Antibody Fv substitutions at a lysine-rich, leucine-lined site on a PemK/MazF family toxin

The target is a toxin of the PemK/MazF family, from the type II toxin-antitoxin systems of Bacillales, and the sequence shown may be one domain of it. The site poses a mixed chemical problem. Leucines offer greasy surface, but lysines and an arginine stand among them, so a binder has to bury nonpolar area while also answering positive charge. Exposed backbone along strands and loops adds hydrogen-bonding groups that need partners. The structures and the outcomes below are all computed, the latter from interface scores, and nothing has been measured; whether any of these designs binds in reality is unknown.

Target sequence: MTYKQGDIILIPFPFSDLTGNKKRPALILNKPNVNKQSLLICMMISSVHRHTSSDIPILEWNEAGLLKPSVVRVNKIFTIDGSMVLKRLGCLNQNDFKPILSKFFSLFE

Starting antibody Fv, heavy-chain variable domain then light-chain variable domain: VH: QVQLLQSGAELVRPGSSVKISCKASGYTFTDYYIHWVKQRPGQGLEWIGQIAPEDGVAHYNGNFRDKATLTADKSSSTAYMHLSSLTSEDSAVYFCARAEDYDLYFIYWGQGTLVTVSA VL: DIQMTQSPASLSVSVGETVTITCRASENIGRGLIWYQQKQGKSPQLLVYATDKLADGVPSRFSGSGSGTQYSLKINSLQSEDFGSYYCQHDYTRPPTFGAGTKLEIK

This is the structural model for those sequences.
């Protein structure tokens, strides 16, 4: 399986629960190498009604493959092995991705 | 108790259009997504698209983007599929089906609607 | 789109036999393999989801297996009610796509 920066994936949550009881969308931030087994650096995606001030809305959430208005939770950063990905839902366009990446870098300024 | 009841068979001419209904009962219509699937005789199954009844947002198989339009009416708990510019390739049984979240597999199906396009 | 290649196209077998239907995906679909049974004139009925999980009410003589791009449905000790058509489908990404089907006929 090959993943790209900006892809939106479905993952088990919590990560130890591989029974599939709970599943959450996540945004891939890094450019995984071509070997397809790279660790993915991700941010959690959540529905709009549960969000903090650090959350960035996804304006074109439908085009990106999400089913509901959603935000990227910039403070919920984690890594996951590509083998844990349940589905590939879509990808963000650049207009939605750039503000998220900018917000992430601002955390270190 | 979950039931998807589709409209009856249609016999139509090439170049015309048809609108198929799928009435849901036994659950909260806006909590689930309605999908549509085409089955031609001997040709298997093909996913057409899905619609969220809550807000009317739809996703389409690229093969059907210029063929099918999906809508939903919350007040009557009914989903619709409009097929345009009909040809003999559109002759098929069309199913509605229900799924939750990002699931693309289906437990509950309508009974199917036969559309026959005949010159 | 992911192509699903299902084989065989048809089988003619006796009650009590064991059958295996195979499905190959054009790319890795992980655990996203689904199986349906369809009786003539009826809607498809879910048999297996997530490669190997039986849907509610499905007899234990049905089992699914596979990984990556190769998947199978096995029916042990075939019963007369098992005749009909069987379809695989992937559930990995949009659009979900289906195999061409296997018609299971009872001798």
């Amino acid at each position: 399986m090959t993943y790209k920066q900006g892809d939106i994936i479905l993952i088990p949550f919590p990560f130890s629960d591989l029974t599939g009881n709970k599943k959450r969308p996540a945004l891939i931030l890094n450019k995984p190498n071509v070997n397809k087994q790279s660790l993915l650096i991700c941010m959690m995606i959540s529905s709009v009604h549960r969000h903090t001030s650090s959350d960035i809305p996804i304006l074109e959430w439908n085009e990106a493959g999400l089913l509901k208005p959603s935000v990227v939770r910039v403070n919920k950063i984690f890594t996951i092995d590509g083998s844990m990905v349940l589905k590939r839902l879509g990808c963000l366009n650049q207009n939605d991705f750039k503000p998220i990446l900018s917000k992430f870098f601002s955390l270190f300024e | 108790q979950v039931q998807l009841l589709q409209s009856g068979a249609e016999l139509v001419r090439p170049g015309s259009s048809v609108k198929i209904s799928c009435k849901a009962s036994g659950y909260t219509f806006t909590d689930y997504y309605i999908h549509w699937v085409k089955q031609r005789p001997g040709q298997g199954l093909e996913w057409i698209g899905q619609i969220a009844p809550e807000d009317g947002v739809a996703h389409y198989n690229g093969n059907f983007r210029d063929k099918a339009t999906l809508t939903a009416d919350k007040s009557s708990s009914t989903a619709y599929m409009h097929l345009s510019s009909l040809t003999s390739e559109d002759s098929a049984v069309y199913f509605c089906a229900r799924a939750e979240d990002y699931d693309l597999y289906f437990i509950y199906w309508g009974q199917g609607t036969l559309v026959t396009v005949s010159a | 789109d992911i192509q699903m290649t299902q084989s065989p196209a048809s089988l003619s077998v006796s009650v009590g036999e064991t059958v295996t239907i195979t499905c190959r995906a054009s790319e890795n679909i992980g655990r996203g393999l689904i199986w349906y049974q369809q009786k003539q004139g009826k809607s498809p009925q879910l048999l297996v989801y997530a490669t190997d999980k039986l849907a509610d009410g499905v007899p234990s003589r049905f089992s699914g297996s596979g990984s990556g791009t190769q998947y199978s449905l096995k029916i042990n000790s075939l019963q007369s009610e098992d005749f009909g058509s069987y379809y695989c489908q992937h559930d990995y990404t949009r659009p979900p796509t289906f195999g061409a089907g296997t018609k299971l006929e009872i001798k």

Residues are numbered sequentially along each chain, not by an antibody scheme. In the starting model, heavy-chain Y102 in CDR-H3 lies against the target's L10, L66, L67, K87 and L89, while heavy-chain Y33 also packs on L67. Heavy-chain V57 and H59 in CDR-H2 reach W61 and N62. From the light chain, CDR-L3 residues D91, Y92, T93 and R94 line up along the target's strand around K87 and R88 and the loop at G65, and N28 in CDR-L1 packs on M1.

The first design carries the light-chain substitution D91→Y. In the parent sequence, D91 forms a salt bridge with the target's K87 and a hydrogen bond to it through its own backbone. The design is predicted to bind far more weakly, so the parent sequence stays. The model finds no dependable placement for Y91, so its new contacts cannot be read. A likely reason is that tyrosine lacks the negative charge that pairs with the lysine.

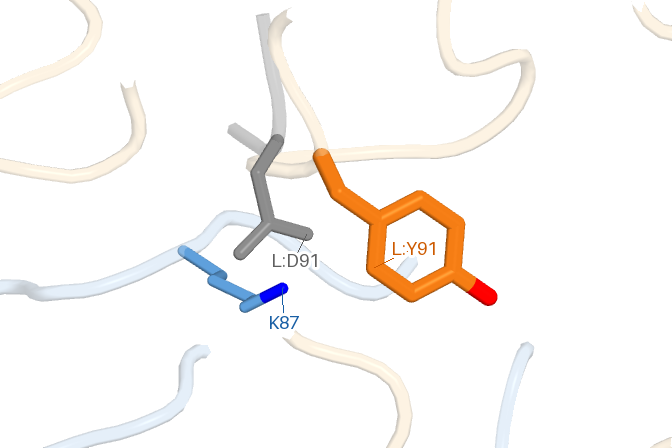
Light-chain D91→Y laid onto the earlier design's pose beside the target's K87, with the old side chain in gray, the new one in orange and target residues in blue. Each close-up shows one of several predicted models, with close polar atoms joined by dashes; the description keeps to bonds found in a majority of the models.

Next comes light-chain Y92→F, in the middle of CDR-L3. Y92 hydrogen-bonds to the target's Y3 and packs on L86, K87 and R88. Removing its hydroxyl is predicted to boost binding by a large margin, and F92 enters the parent sequence. The hydrogen bond to Y3 goes, but the ring now packs on M1, Y3, V85, L86, K87 and R88, and the residue's backbone pairs with that of R88. The broader packing of a fully nonpolar ring probably outweighs the lost bond.

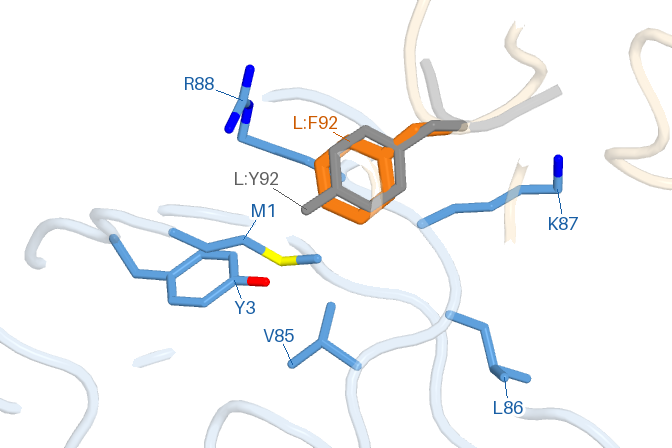
Light-chain Y92→F with the target's M1, Y3, V85, L86, K87 and R88.

Three heavy-chain CDR-H3 substitutions are then made together: Y102→I, D103→E and L104→Y. Y102 packs across the target's leucines and K87, and its side chain hydrogen-bonds to the backbone of L67; D103 sits lightly near K23 and K87, and L104 near K87. Predicted affinity is much lower, and the parent sequence is kept. None of the three new residues is placed reliably. Isoleucine offers neither an aromatic ring nor a hydroxyl, which may contribute, but the design cannot separate the three changes.

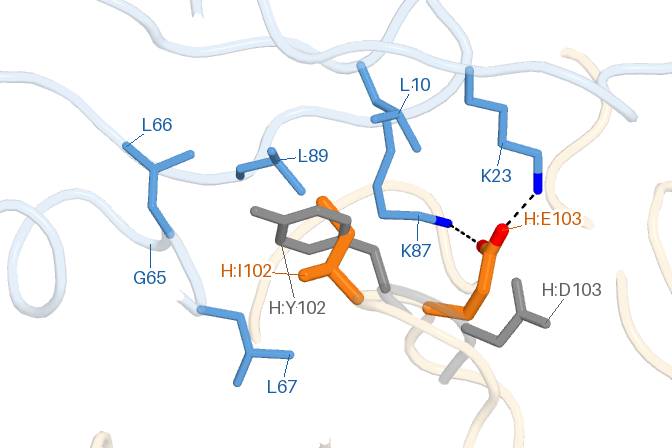
Heavy-chain Y102→I and D103→E near the target's L10, K23, G65, L66, L67, K87 and L89.

The following design pairs heavy-chain A58→T with light-chain D91→Y. A58, in CDR-H2, only grazes the target's N62, whereas D91 holds K87 by charge and by a backbone hydrogen bond. The pair is inferior by a wide margin, and the parent sequence is unchanged. Neither new residue has a trustworthy pose. The lost negative charge opposite K87 is the likelier cause, since D91→Y alone brings a similarly large drop.

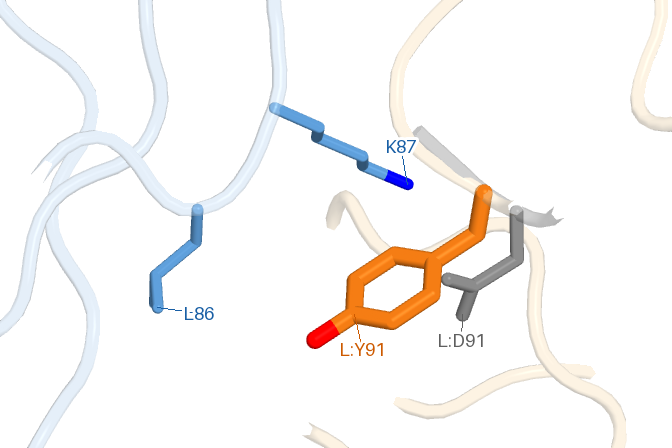
Light-chain D91→Y beside the target's L86 and K87.

Heavy-chain Y102→K is tested alone. It replaces the ring that packs on L10, L66, L67, K87 and L89 and the hydroxyl that bonds to the L67 backbone. The design is predicted to bind far more weakly and is not carried forward. The model does not settle on a position for K102. Lysine puts a flexible positive charge where an aromatic ring met leucines and another lysine, a plausible reason for the loss.

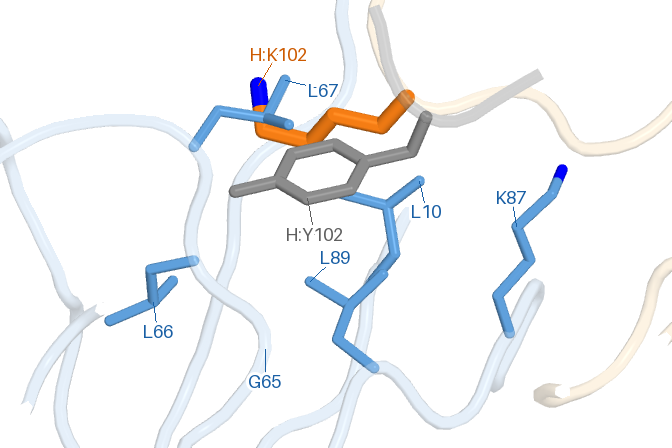
Heavy-chain Y102→K near the target's L10, G65, L66, L67, K87 and L89.

Heavy-chain Q50→K lies in CDR-H2, where Q50 makes only slight contact with the target's L67. Even so, the substitution is predicted to diminish binding greatly, and Q50 is retained. K50 finds no lasting contact, and light-chain R94 loses its hydrogen bond to the backbone of G65. Adding positive charge near a lysine-rich surface may be unfavorable, though the contacts do not fully explain so large an effect.

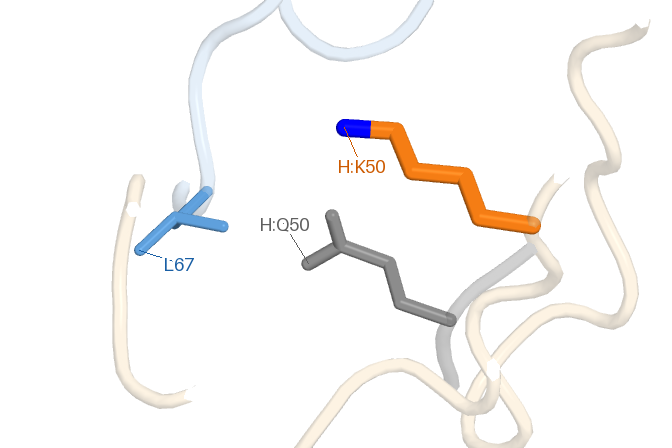
Heavy-chain Q50→K beside the target's L67.

At heavy-chain position 33, in CDR-H1, Y33 packs on the target's L67, and the substitution is Y33→M. The predicted affinity is essentially level with that of the parent sequence, which stays in place. M33 packs on the same leucine, so one nonpolar contact seems to stand in for another.

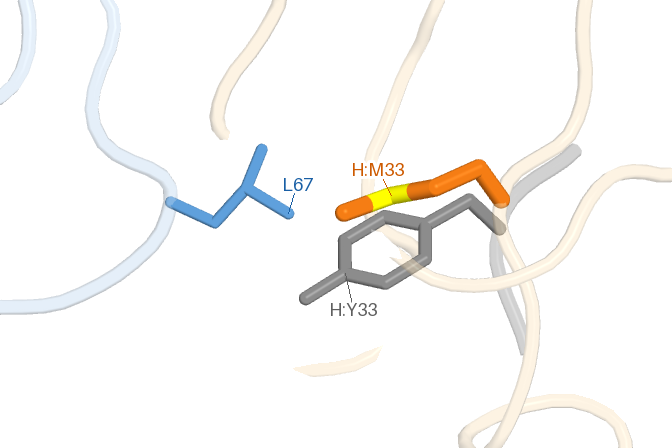
Heavy-chain Y33→M beside the target's L67.

Another design combines heavy-chain D101→E in CDR-H3 with light-chain I29→F in CDR-L1. D101 lightly touches the target's L67, and I29 lightly touches M1. Together they are predicted to bind more weakly, and neither is kept. E101 now packs on L67, while F29 gains little. Elsewhere, heavy-chain D55 bonds to N62, heavy-chain D103 pairs with K87 and light-chain R94 bonds to the L89 backbone. Against these gains, heavy-chain H59 loses a hydrogen bond to N62, heavy-chain Y102 its packing on K87, and light-chain E27 its salt bridge with R88. The losses may outweigh the gains, but the share of each substitution is unresolved.

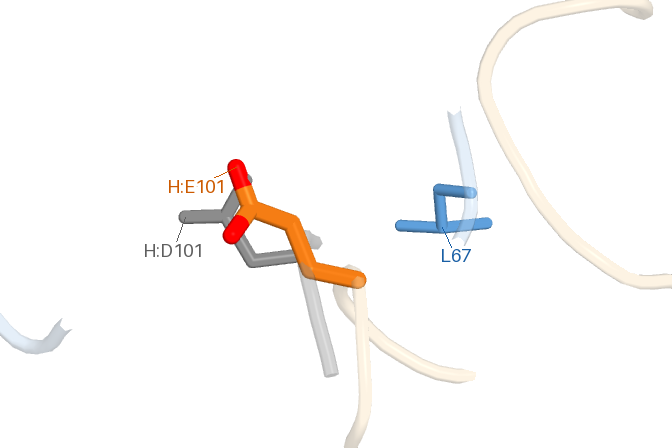
Heavy-chain D101→E beside the target's L67.

Heavy-chain Y102→V is next combined with light-chain D91→W and R94→Q. The three original residues supply, in turn, the packing on the leucines, the salt bridge with K87 and a side-chain hydrogen bond to the backbone of G65. The design is far inferior by the score, and the parent sequence holds. No reliable pose emerges for any of the new side chains. Valine lacks the tyrosine's ring and hydroxyl, and tryptophan lacks the aspartate's charge; either could contribute, and the effect of R94→Q stays hidden.

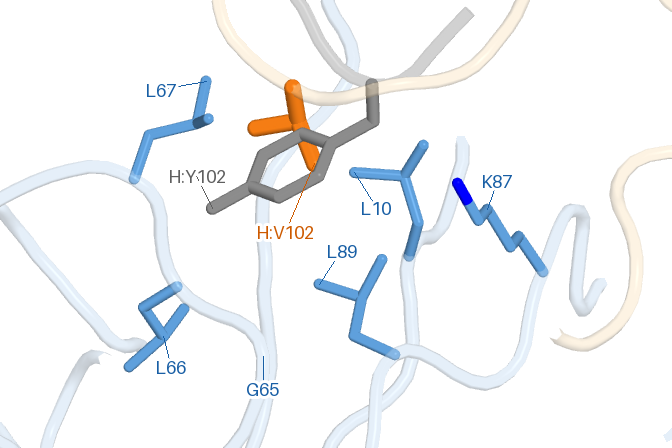
Heavy-chain Y102→V near the target's L10, G65, L66, L67, K87 and L89.

Position 33 of the heavy chain returns as Y33→R, together with light-chain I29→V. Y33 packs on the target's L67, and I29 makes slight contact with M1. Predicted affinity is about the same, and the parent sequence is retained. R33 still packs on L67 and V29 still grazes M1, although light-chain R94 loses its bond to the G65 backbone. The preserved local contacts fit the small net effect.

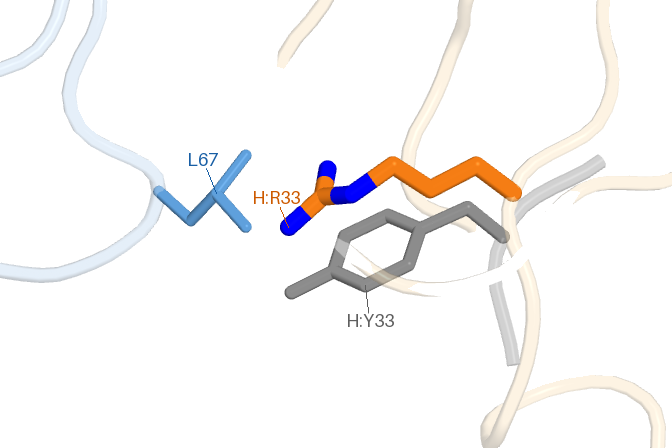
Heavy-chain Y33→R beside the target's L67.

Light-chain E27→W changes a CDR-L1 residue whose side chain forms a salt bridge with the target's R88. The design is predicted to bind more weakly, and E27 stays. W27 packs on M1 instead. That nonpolar contact apparently does not repay the loss of a negative charge opposite the arginine.

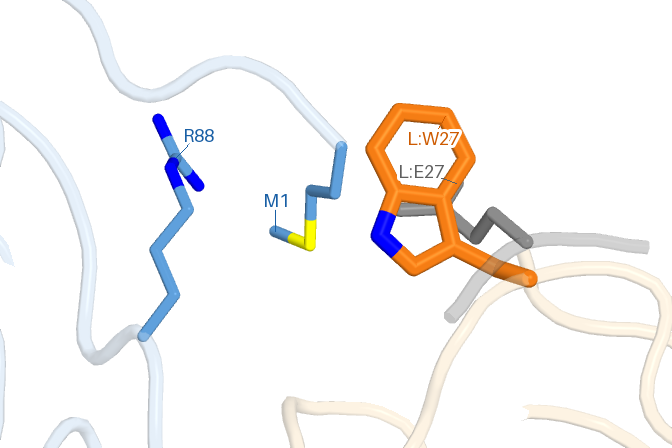
Light-chain E27→W near the target's M1 and R88.

Three positions change at once in heavy-chain H59→G and Y102→L with light-chain F92→Q. H59 hydrogen-bonds to N62 and its backbone, Y102 covers the leucines, and F92 packs along the strand from V85 to R88 as well as on M1 and Y3. Binding is predicted to be far weaker, and the parent sequence remains. The new residues have no dependable placement. Both aromatic rings are gone, along with the histidine side chain, so a loss is unsurprising, but it cannot be divided among them.

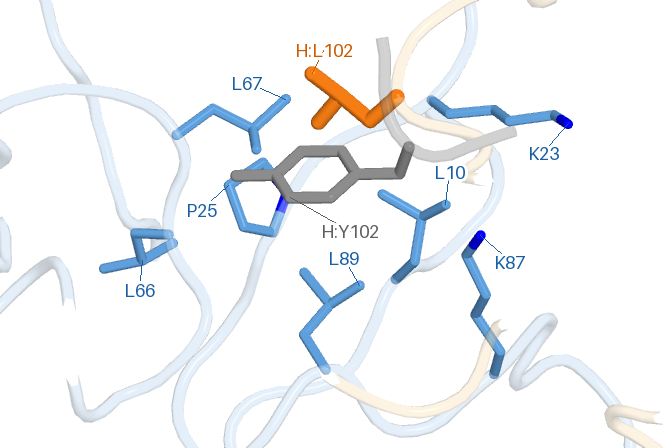
Heavy-chain Y102→L near the target's L10, K23, P25, L66, L67, K87 and L89.

Two neighbors in heavy-chain CDR-H2 change next, V57→A and A58→T. V57 packs on the target's W61, while A58 barely meets N62. The pair is predicted to bind more tightly, and both substitutions join the parent sequence. A57 gives up the tryptophan and only brushes N62, whereas T58 forms a hydrogen bond to N62 through its backbone, not its hydroxyl. This bond may compensate for the lost packing, but the two substitutions are not separated.

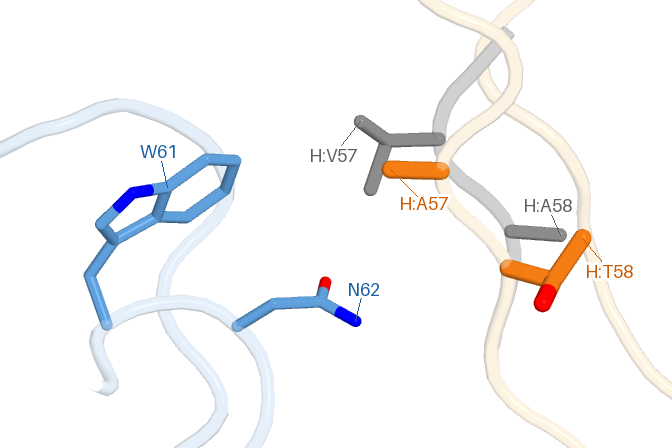
Heavy-chain V57→A and A58→T near the target's W61 and N62.

The next design joins heavy-chain D31→S and L104→W with light-chain T93→E. D31 has no steady contact with the target, L104 only skims K87, and T93 packs on R88 and hydrogen-bonds to its backbone. Predicted affinity is higher, and all three are carried forward. S31 remains without contact, W104 packs on K87, and E93 packs on R88 and forms a salt bridge with it. Heavy-chain D101 also gains packing on L67 and a salt bridge with K68, and the backbone of heavy-chain Y102 bonds to K87. In exchange, the T58 bond to N62, the packing of Y102 on K87 and the D91 backbone bond to K87 disappear. Added negative charge facing R88 is a reasonable contributor, but credit belongs to the group.

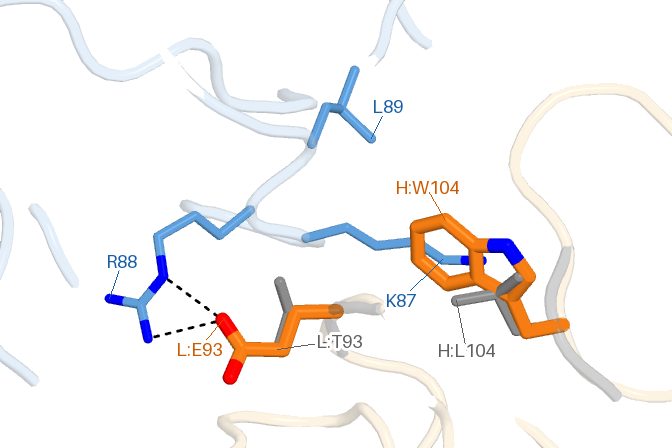
Light-chain T93→E and heavy-chain L104→W near the target's K87, R88 and L89.

Light-chain R31→Q alters a CDR-L1 residue that lightly touches the target's L18. The design scores about level with the parent sequence, which is kept. Q31 has no steady contact, and heavy-chain D103 loses its salt bridge with K23. The original contact is slight, which fits the small effect of replacing it.

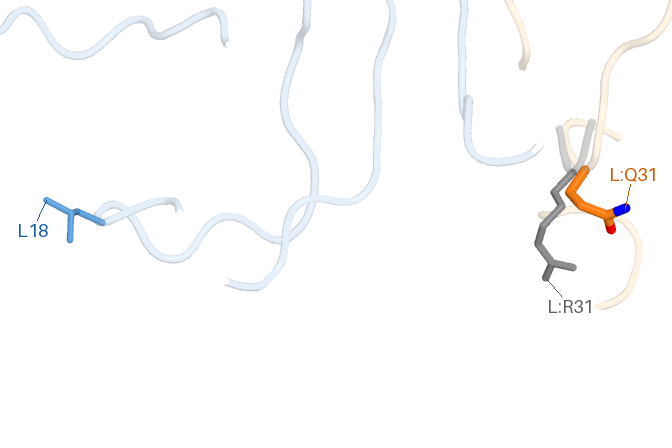
Light-chain R31→Q beside the target's L18.

The best design is therefore the parent sequence that combines light-chain Y92→F and T93→E with heavy-chain D31→S, V57→A, A58→T and L104→W. It is predicted to bind far more tightly than the starting antibody, and its modelled interface is well defined.

Final antibody Fv, heavy-chain variable domain then light-chain variable domain: VH: QVQLLQSGAELVRPGSSVKISCKASGYTFTSYYIHWVKQRPGQGLEWIGQIAPEDGATHYNGNFRDKATLTADKSSSTAYMHLSSLTSEDSAVYFCARAEDYDWYFIYWGQGTLVTVSA VL: DIQMTQSPASLSVSVGETVTITCRASENIGRGLIWYQQKQGKSPQLLVYATDKLADGVPSRFSGSGSGTQYSLKINSLQSEDFGSYYCQHDFERPPTFGAGTKLEIK

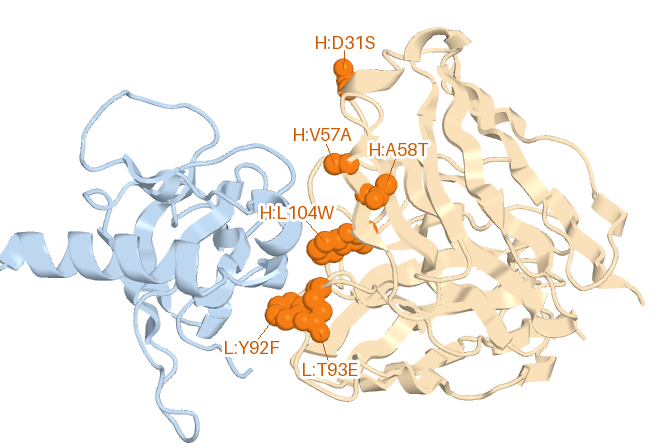
The whole final complex, with the target in pale blue, the binder in pale orange and the side chains that differ from the start as orange spheres.

The predictions favor a binder that places aromatic rings on the leucine-lined surface and acids opposite the basic residues. Heavy-chain 102 calls for tyrosine: lysine alone brings a large predicted loss, and isoleucine, valine and leucine appear only in combinations that fare as badly. Light-chain 92 favors phenylalanine over tyrosine; glutamine there is tested only in a failing group. Light-chain 91 needs aspartate facing K87, and light-chain 27 does better with glutamate facing R88 than with tryptophan. Glutamate at light-chain 93 and tryptophan at heavy-chain 104 look useful, but they arrive together with D31→S. Alanine and threonine at heavy-chain 57 and 58 are likewise supported only as a pair. Heavy-chain H59 bonds to N62, yet its own importance is not isolated. Heavy-chain 33 tolerates methionine, and apparently arginine, while light-chain 31 accepts glutamine. What to avoid is lysine at heavy-chain 50 or 102, and any exchange that removes the acids facing K87 and R88.